The starting design was a nanobody modelled against a TipAS antibiotic-recognition domain-containing protein from Lachnospiraceae.

Target: MKNGKKHYIKTVSSEEMQKGYAKVVEWYGGKEQFLSVANNPISKEAAESYNQQFDNLLYKLAAKKVCSPDSSEVRELVSEYGFLMKQLSQIKKEHGLMVAQAQYYRNEKIKPMIDEKYGNGTAEFFAQAFEAFYKDK

Starting nanobody: EVQLVESGGGLVQAGGSLRLFCAASGFSEDYLLSAWLRQAPGKRREWVALIFEDGSTLYADSVKDRFTISRDNAKNTVSLQMNSLKPEDTAIYFCARLTRRGIALWGQGTQVTVSS

Predicted complex (target, then binder):
Amino acid sequence: MKNGKKHYIKTVSSEEMQKGYAKVVEWYGGKEQFLSVANNPISKEAAESYNQQFDNLLYKLAAKKVCSPDSSEVRELVSEYGFLMKQLSQIKKEHGLMVAQAQYYRNEKIKPMIDEKYGNGTAEFFAQAFEAFYKDK
Amino acid sequence: EVQLVESGGGLVQAGGSLRLFCAASGFSEDYLLSAWLRQAPGKRREWVALIFEDGSTLYADSVKDRFTISRDNAKNTVSLQMNSLKPEDTAIYFCARLTRRGIALWGQGTQVTVSS
Repeated sequence: MKNGKKHYIKTVSSEEMQKGYAKVVEWYGGKEQFLSVANNPISKEAAESYNQQFDNLLYKLAAKKVCSPDSSEVRELVSEYGFLMKQLSQIKKEHGLMVAQAQYYRNEKIKPMIDEKYGNGTAEFFAQAFEAFYKDK
Repeated sequence: EVQLVESGGGLVQAGGSLRLFCAASGFSEDYLLSAWLRQAPGKRREWVALIFEDGSTLYADSVKDRFTISRDNAKNTVSLQMNSLKPEDTAIYFCARLTRRGIALWGQGTQVTVSS
């Protein structure tokens, strides 16, 4: 069969689709949860307001950089960030996205940008704080 | 802030091809993926194609092997190449982005009409 098109895009495309589907499951808990978020877009103005609220929490978290990433003060700020994510974005569970966010802060292109914005060493601290809170949850 | 503008829609004969474009402006480093969705008259909105930040893709079964999503990071654009179009592909097509904070942003949509 020249294309094999009944079930899959031939070859590498099938592998790429499996990776993409796995990310949807990991981040949103499934296709239906993903569609629920994707089908409820917000306005540009609301998005700007939500991002400011998240950034304010990250500035507060950065100010706790001298504390253990697993200290009670740090855990409270991470919990607040996760709660805000659920409330403003209407996702049921923030676990997958918060763990993915920790990995994002360790990306070589992103880490210097975060450190420039919030202070030296802050991207790694955010990653550790998010991981510590969500590790056993 | 990110603005999404779709273009490239129009009227095309069945069996034909069309390429949609989605231009995004503004700060984009917080996005997990870009997507195309569509809504046919009287139907629920359905996703069509996704492209993730690492270049991996997902397609709905109904468009697999006919549609190709691609991204040009230098121009901050996402496109949808649509081949072998069918009347059933008639819909308003929306470009969307999902942020790492779980927030969805959409464009206003572009009409695609496929005549028999």

Numbering is sequential along each chain, without an antibody scheme. CDR1, CDR2 and CDR3 converged on a helical, largely nonpolar patch around target V24, W27, Y28 and F34. CDR3 also reached target F54, D55 and Y104, while the framework leaned on target L35 and P41. All structures and binding outcomes here were computed, and none was measured.

## Mutant 1

D30Y in CDR1 was predicted to be harmful. The aspartate had only grazed target Y104, and with tyrosine there was no reliable pose to explain the loss. The starting design remained the current lead.

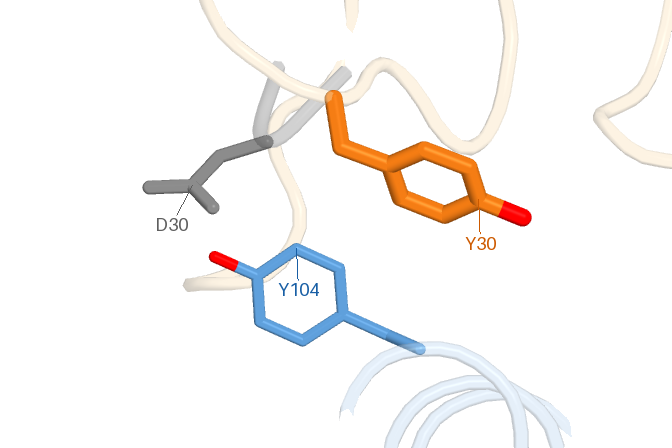
D30Y near target Y104, with the old side chain gray, the new one orange and target residues blue. These views use one predicted model apiece and draw its polar contacts as dashes; only those that persist from model to model count as bonds in the text.

## Mutant 2

T57Y, R100M and A104R together raised predicted affinity and became the current lead. Binder A104 had rested on target P41. In a shifted pose, the arginine hydrogen-bonded to the backbone of target V37, N40 and L88, a natural role for a long side chain rich in donors. Binder Y57 packed more closely on target M17, and binder M100 added target Q101 to the existing Y104 contact. No single substitution could be credited.

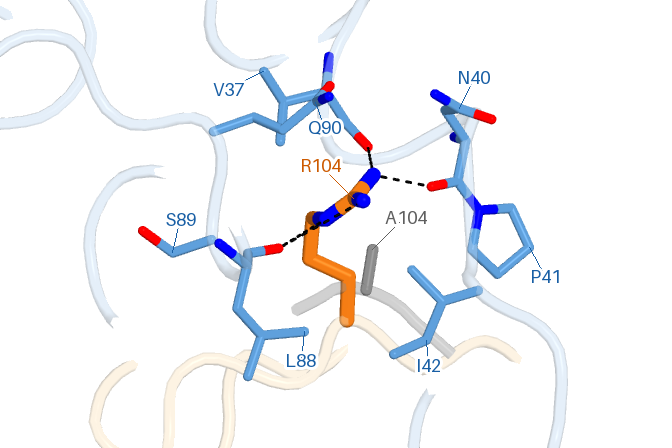
A104R with target V37, N40, P41, I42 and L88–Q90.

## Mutant 3

F52V, L58W and L98Y underperformed in silico and were dropped. Binder F52 had covered target G20, K23, V24 and W27, whereas valine reached only G20. Binder W58 lost target K31, and binder Y98 traded target W27, S89 and L97 for A38. Poorer coverage of the nonpolar patch was a plausible cause.

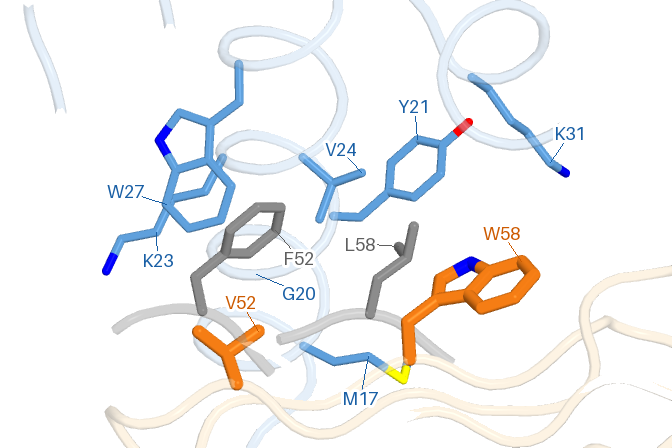
F52V and L58W with target G20, Y21, K23, V24, W27 and K31.

## Mutant 4

E53D with G102L was predicted to diminish binding, so the current lead stood. The shorter acid lost its salt bridge to target K23. Leucine packed on target M85, which glycine had hardly reached, but CDR1 lost contact with target Y28 and L97. Either change could have been responsible.

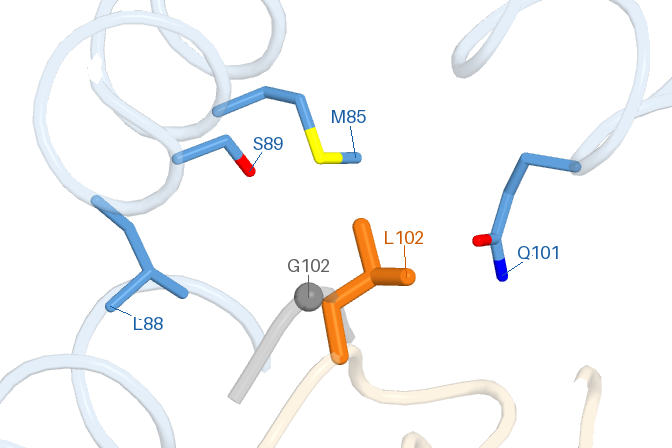
G102L beside target M85, L88, S89 and Q101.

## Mutant 5

For F52Y with G102H, predicted affinity was far lower, and neither was kept. No dependable pose emerged, so the cause stayed uncertain. The hydroxyl may have suited the surface at target V24 and W27 poorly, or histidine may have crowded the space near target M85 and S89.

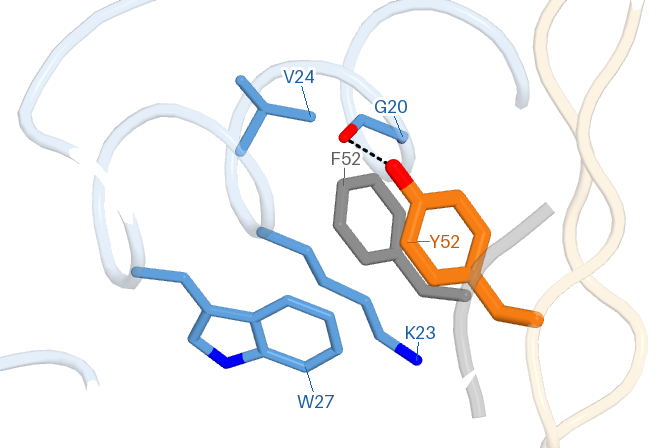
F52Y with target G20, K23, V24 and W27.

## Mutant 6

S56I in CDR2 was predicted to boost binding and joined the current lead. Serine had touched target K19, and isoleucine packed on both K19 and K23. Lysines have long hydrocarbon stems, which probably made a nonpolar neighbour useful despite their charged tips. Binder Y57 also gained a hydrogen bond to target E16.

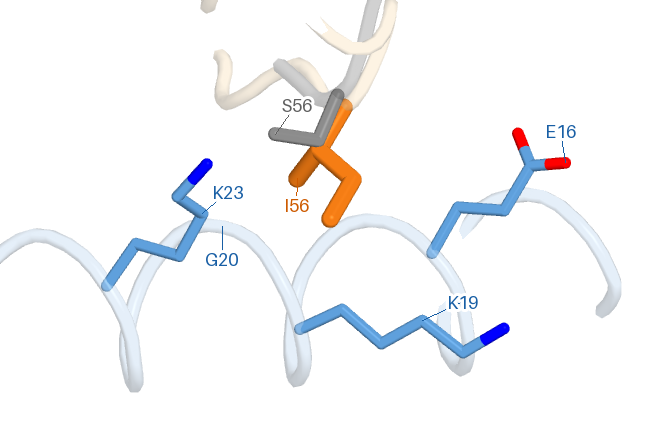
S56I among target E16, K19, G20 and K23.

## Mutant 7

Y59R was predicted to be harmful and was discarded. The tyrosine had packed on target M17, but arginine scarcely met it, and binder K64 lost that contact too. The methionine apparently preferred an aromatic face to a flexible, charged chain.

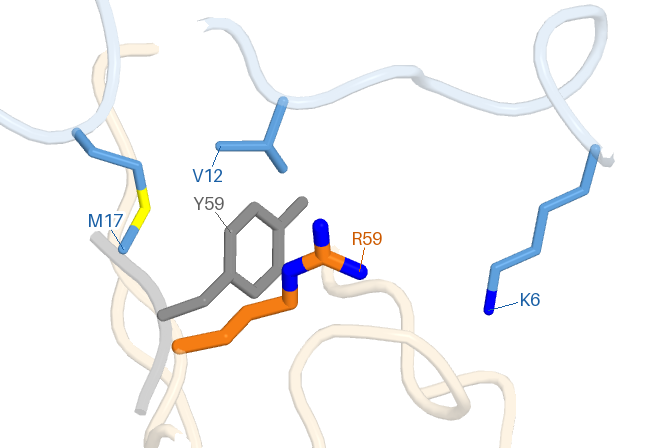
Y59R near target K6, V12 and M17.

## Mutant 8

L32M with G102F was predicted to be harmless, with no real gain, so the current lead was unchanged. Methionine kept target W27 and exchanged L97 for A100 and Q101. Phenylalanine, unlike the glycine, packed on target Y81, M85, L97 and Q101. That extra packing may have been offset by the loss of the salt bridge from binder E53 to target K23.

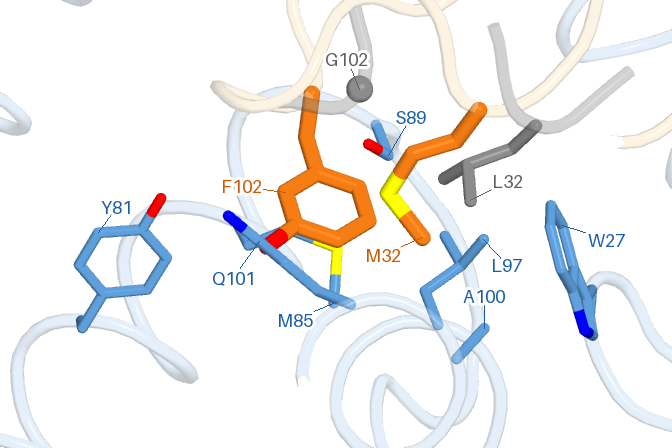
L32M and G102F with target W27, Y81, M85, L97, A100 and Q101.

## Mutant 9

L32F with Y57H outperformed the current lead in silico and replaced it. Binder F32 kept target W27 and L97 while extending to M85, A100 and Q101. Binder H57 gave up the tyrosine's hydrogen bond to target E16 and packed on target V12. Their separate contributions were unresolved.

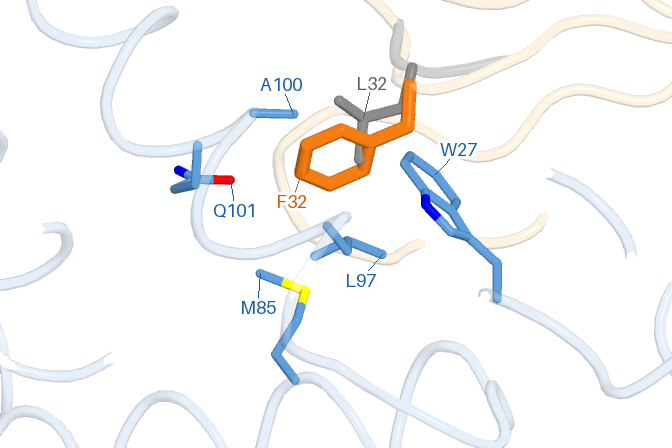
L32F against target W27, M85, L97, A100 and Q101.

## Mutant 10

F32L and M100R, both reversions, were predicted to be helpful together and were carried forward. Leucine retained only target W27, and arginine packed on target Y104 as methionine had. Elsewhere, binder V2 gained packing and a backbone hydrogen bond with target E48, and binder F27 met target A47. The benefit may have come from that distant edge. The broad contacts of binder F32 had evidently been dispensable.

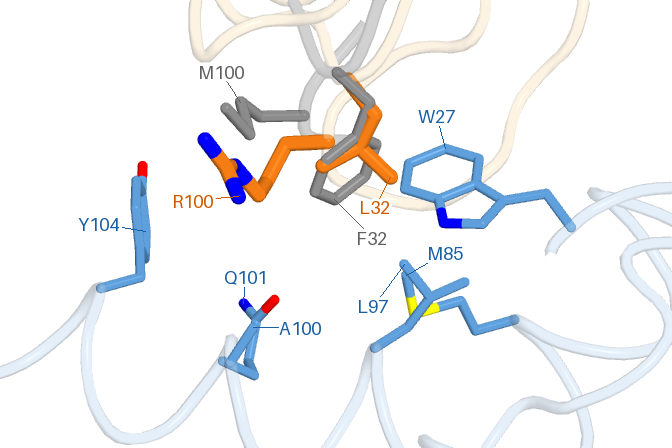
F32L and M100R with target W27, M85, L97, A100, Q101 and Y104.

## Mutant 11

L32K with F52L was predicted to diminish binding sharply, and both were rejected. Lysine still lay on target W27 but brought a charge to a nonpolar patch. Binder L52 kept target K23 and W27 while losing V24. Binder V2 and F27 also lost their contacts with target E48 and A47, respectively.

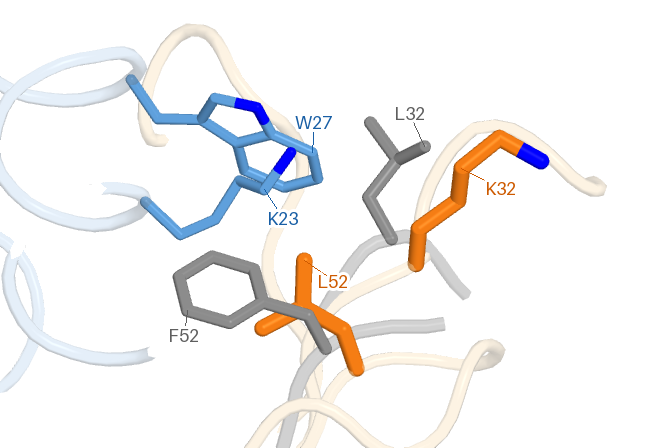
F52L and L32K near target K23 and W27, with the old binder laid onto the new pose.

## Mutant 12

With F52S alone, predicted affinity was far lower, so phenylalanine stayed. Serine touched target K23 but neither V24 nor W27, and the contacts at target A47 and E48 disappeared. This isolated position 52 and suggested that the patch needed a broad nonpolar ring, consistent with the results for mutants carrying valine, leucine or tyrosine.

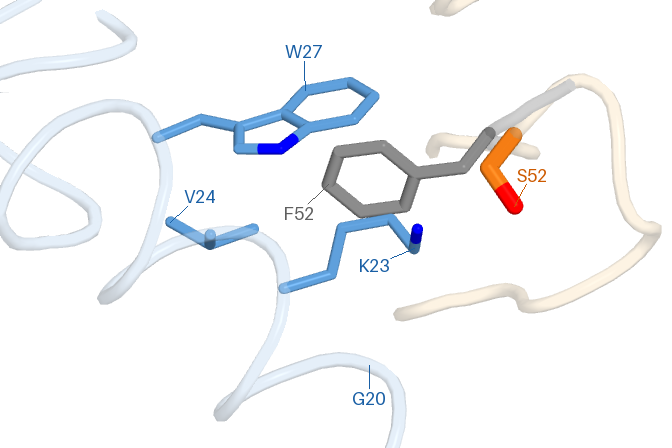
F52S with target G20, K23, V24 and W27.

## Mutant 13

R101F in CDR3 underperformed badly in silico and was not kept. Arginine had packed on target F54, hydrogen-bonded to the side chain and backbone of target N51, and formed a salt bridge with target D55. Phenylalanine packed on target F54 and L58, but the pose shifted. Greasy contact apparently could not replace the polar anchoring.

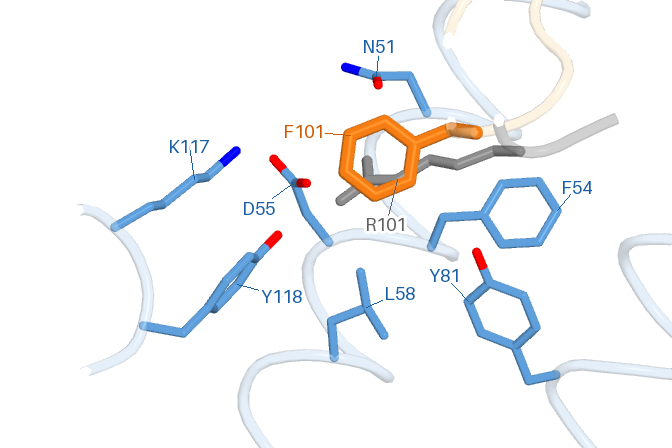
R101F with target N51, F54, D55, L58 and Y81.

## Mutant 14

H57Y with L98I lowered predicted affinity, leaving the current lead in place. Histidine had only brushed target V12 and E16, whereas tyrosine packed on both and hydrogen-bonded to E16. Binder L98 had packed on target W27, S89 and I91, but isoleucine merely skimmed target Y28. Branching nearer the backbone may have spoiled that fit, though the pair was not separated.

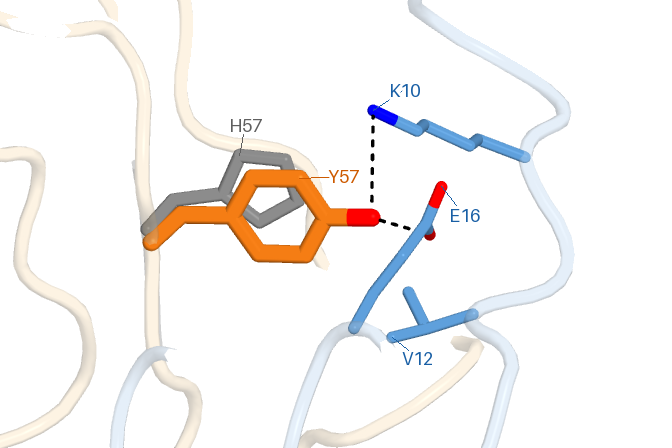
H57Y near target K10, V12 and E16.

## Mutant 15

L32Y was predicted to be very harmful, and leucine was retained. Tyrosine kept target W27, added packing on M85, L97 and A100, and hydrogen-bonded to Q101 and the L97 backbone. Those local gains did not explain the outcome. The contacts at target A47 and E48 vanished, as they had been absent with binder F32, so a ring here may have seated the nanobody differently.

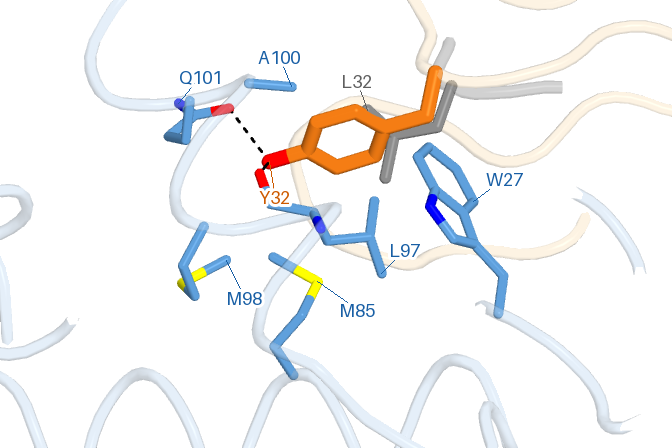
L32Y among target W27, M85, L97, A100 and Q101.

## Mutant 16

H57D underperformed in silico and was set aside. Aspartate formed a salt bridge with target K10, where histidine had made only light contact with target V12, E16 and G20. The contacts gave no clear reason for the loss, although an acid near target E16 might have been unfavorable.

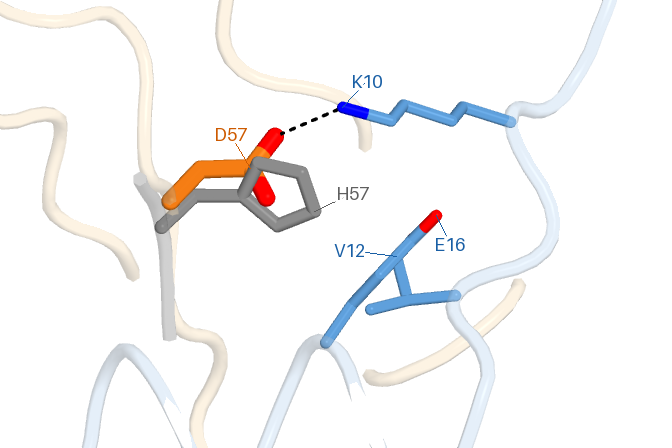
H57D with target K10, V12 and E16.

## Mutant 17

Predicted affinity was much lower for D54E with I103Y, and neither was adopted. Glutamate preserved the salt bridge to target K23. Binder I103 had nestled among target I42, A47, Y50 and N51. Tyrosine hydrogen-bonded to target N51 and the A47 backbone but lost I42 and Y50, while binder V2 and F27 lost their nearby contacts. The bulkier ring was the likelier cause, though it was not tested alone.

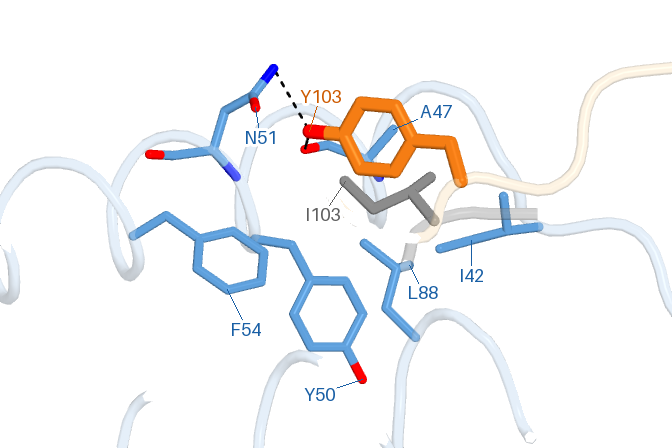
I103Y with target I42, A47, Y50, N51, F54 and L88.

## Mutant 18

R101H, R104Y and L105F were together predicted to diminish binding and were dropped. In a shifted pose, binder H101 hydrogen-bonded to target Y81 but lost N51 and D55. Binder Y104 exchanged the arginine's backbone bonds for contacts with target Y28, F34 and V37. Binder F105 packed on target A47, E48 and N51, which binder F27 no longer touched. The new aromatic contacts seemingly did not make up for the arginines.

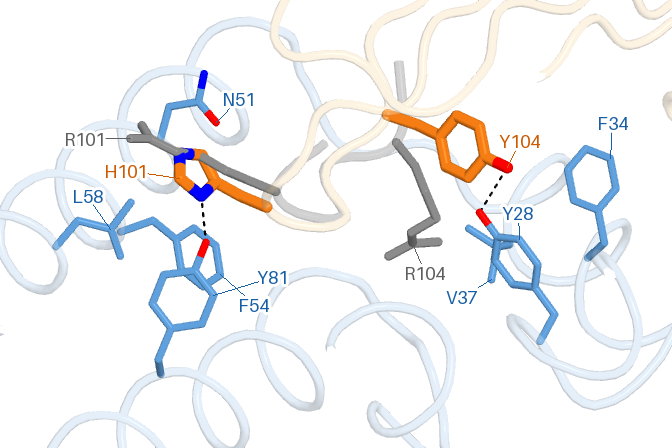
R101H and R104Y with target Y28, F34, V37, N51, F54, L58 and Y81.

## What the predictions favored

Mutant 10 was the best overall, with a confidently modelled interface and far higher predicted affinity than the start. Its net substitutions were S56I, T57H and A104R.

Final nanobody: EVQLVESGGGLVQAGGSLRLFCAASGFSEDYLLSAWLRQAPGKRREWVALIFEDGIHLYADSVKDRFTISRDNAKNTVSLQMNSLKPEDTAIYFCARLTRRGIRLWGQGTQVTVSS

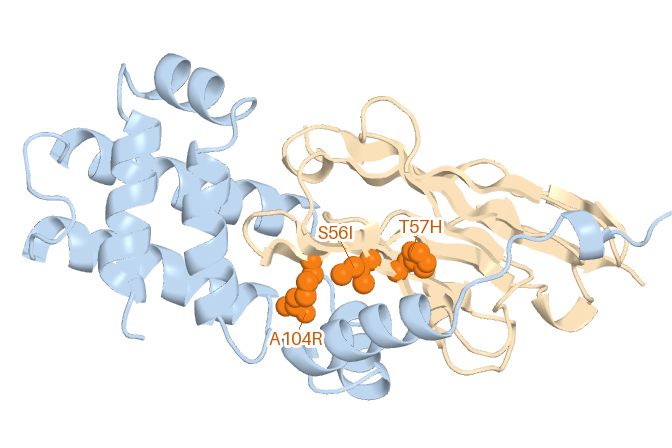
The final complex, with the target pale blue, the binder pale orange and side chains that differ from the start as orange spheres.

The predictions favored nonpolar coverage of target V24, W27 and F34, with phenylalanine at binder position 52 and leucines at 32 and 98 among the residues supplying it. Nearby, they preferred isoleucine at 56 against the target's lysine stems, tyrosine at 59 against target M17, and histidine over aspartate at 57.

In CDR3, they favored arginine at 101 for target N51 and D55, a compact hydrophobe at 103 beside target I42 and Y50, and arginine at 104 for the exposed target backbone. The support for 98, 103 and 104 came only from combined substitutions.

The changes to avoid were shrinking binder F52, replacing the anchoring arginines with rings, and placing tyrosine at binder 30 or 32. Extra local contacts were a poor guide, especially when binder V2 and F27 lost their hold on target E48 and A47.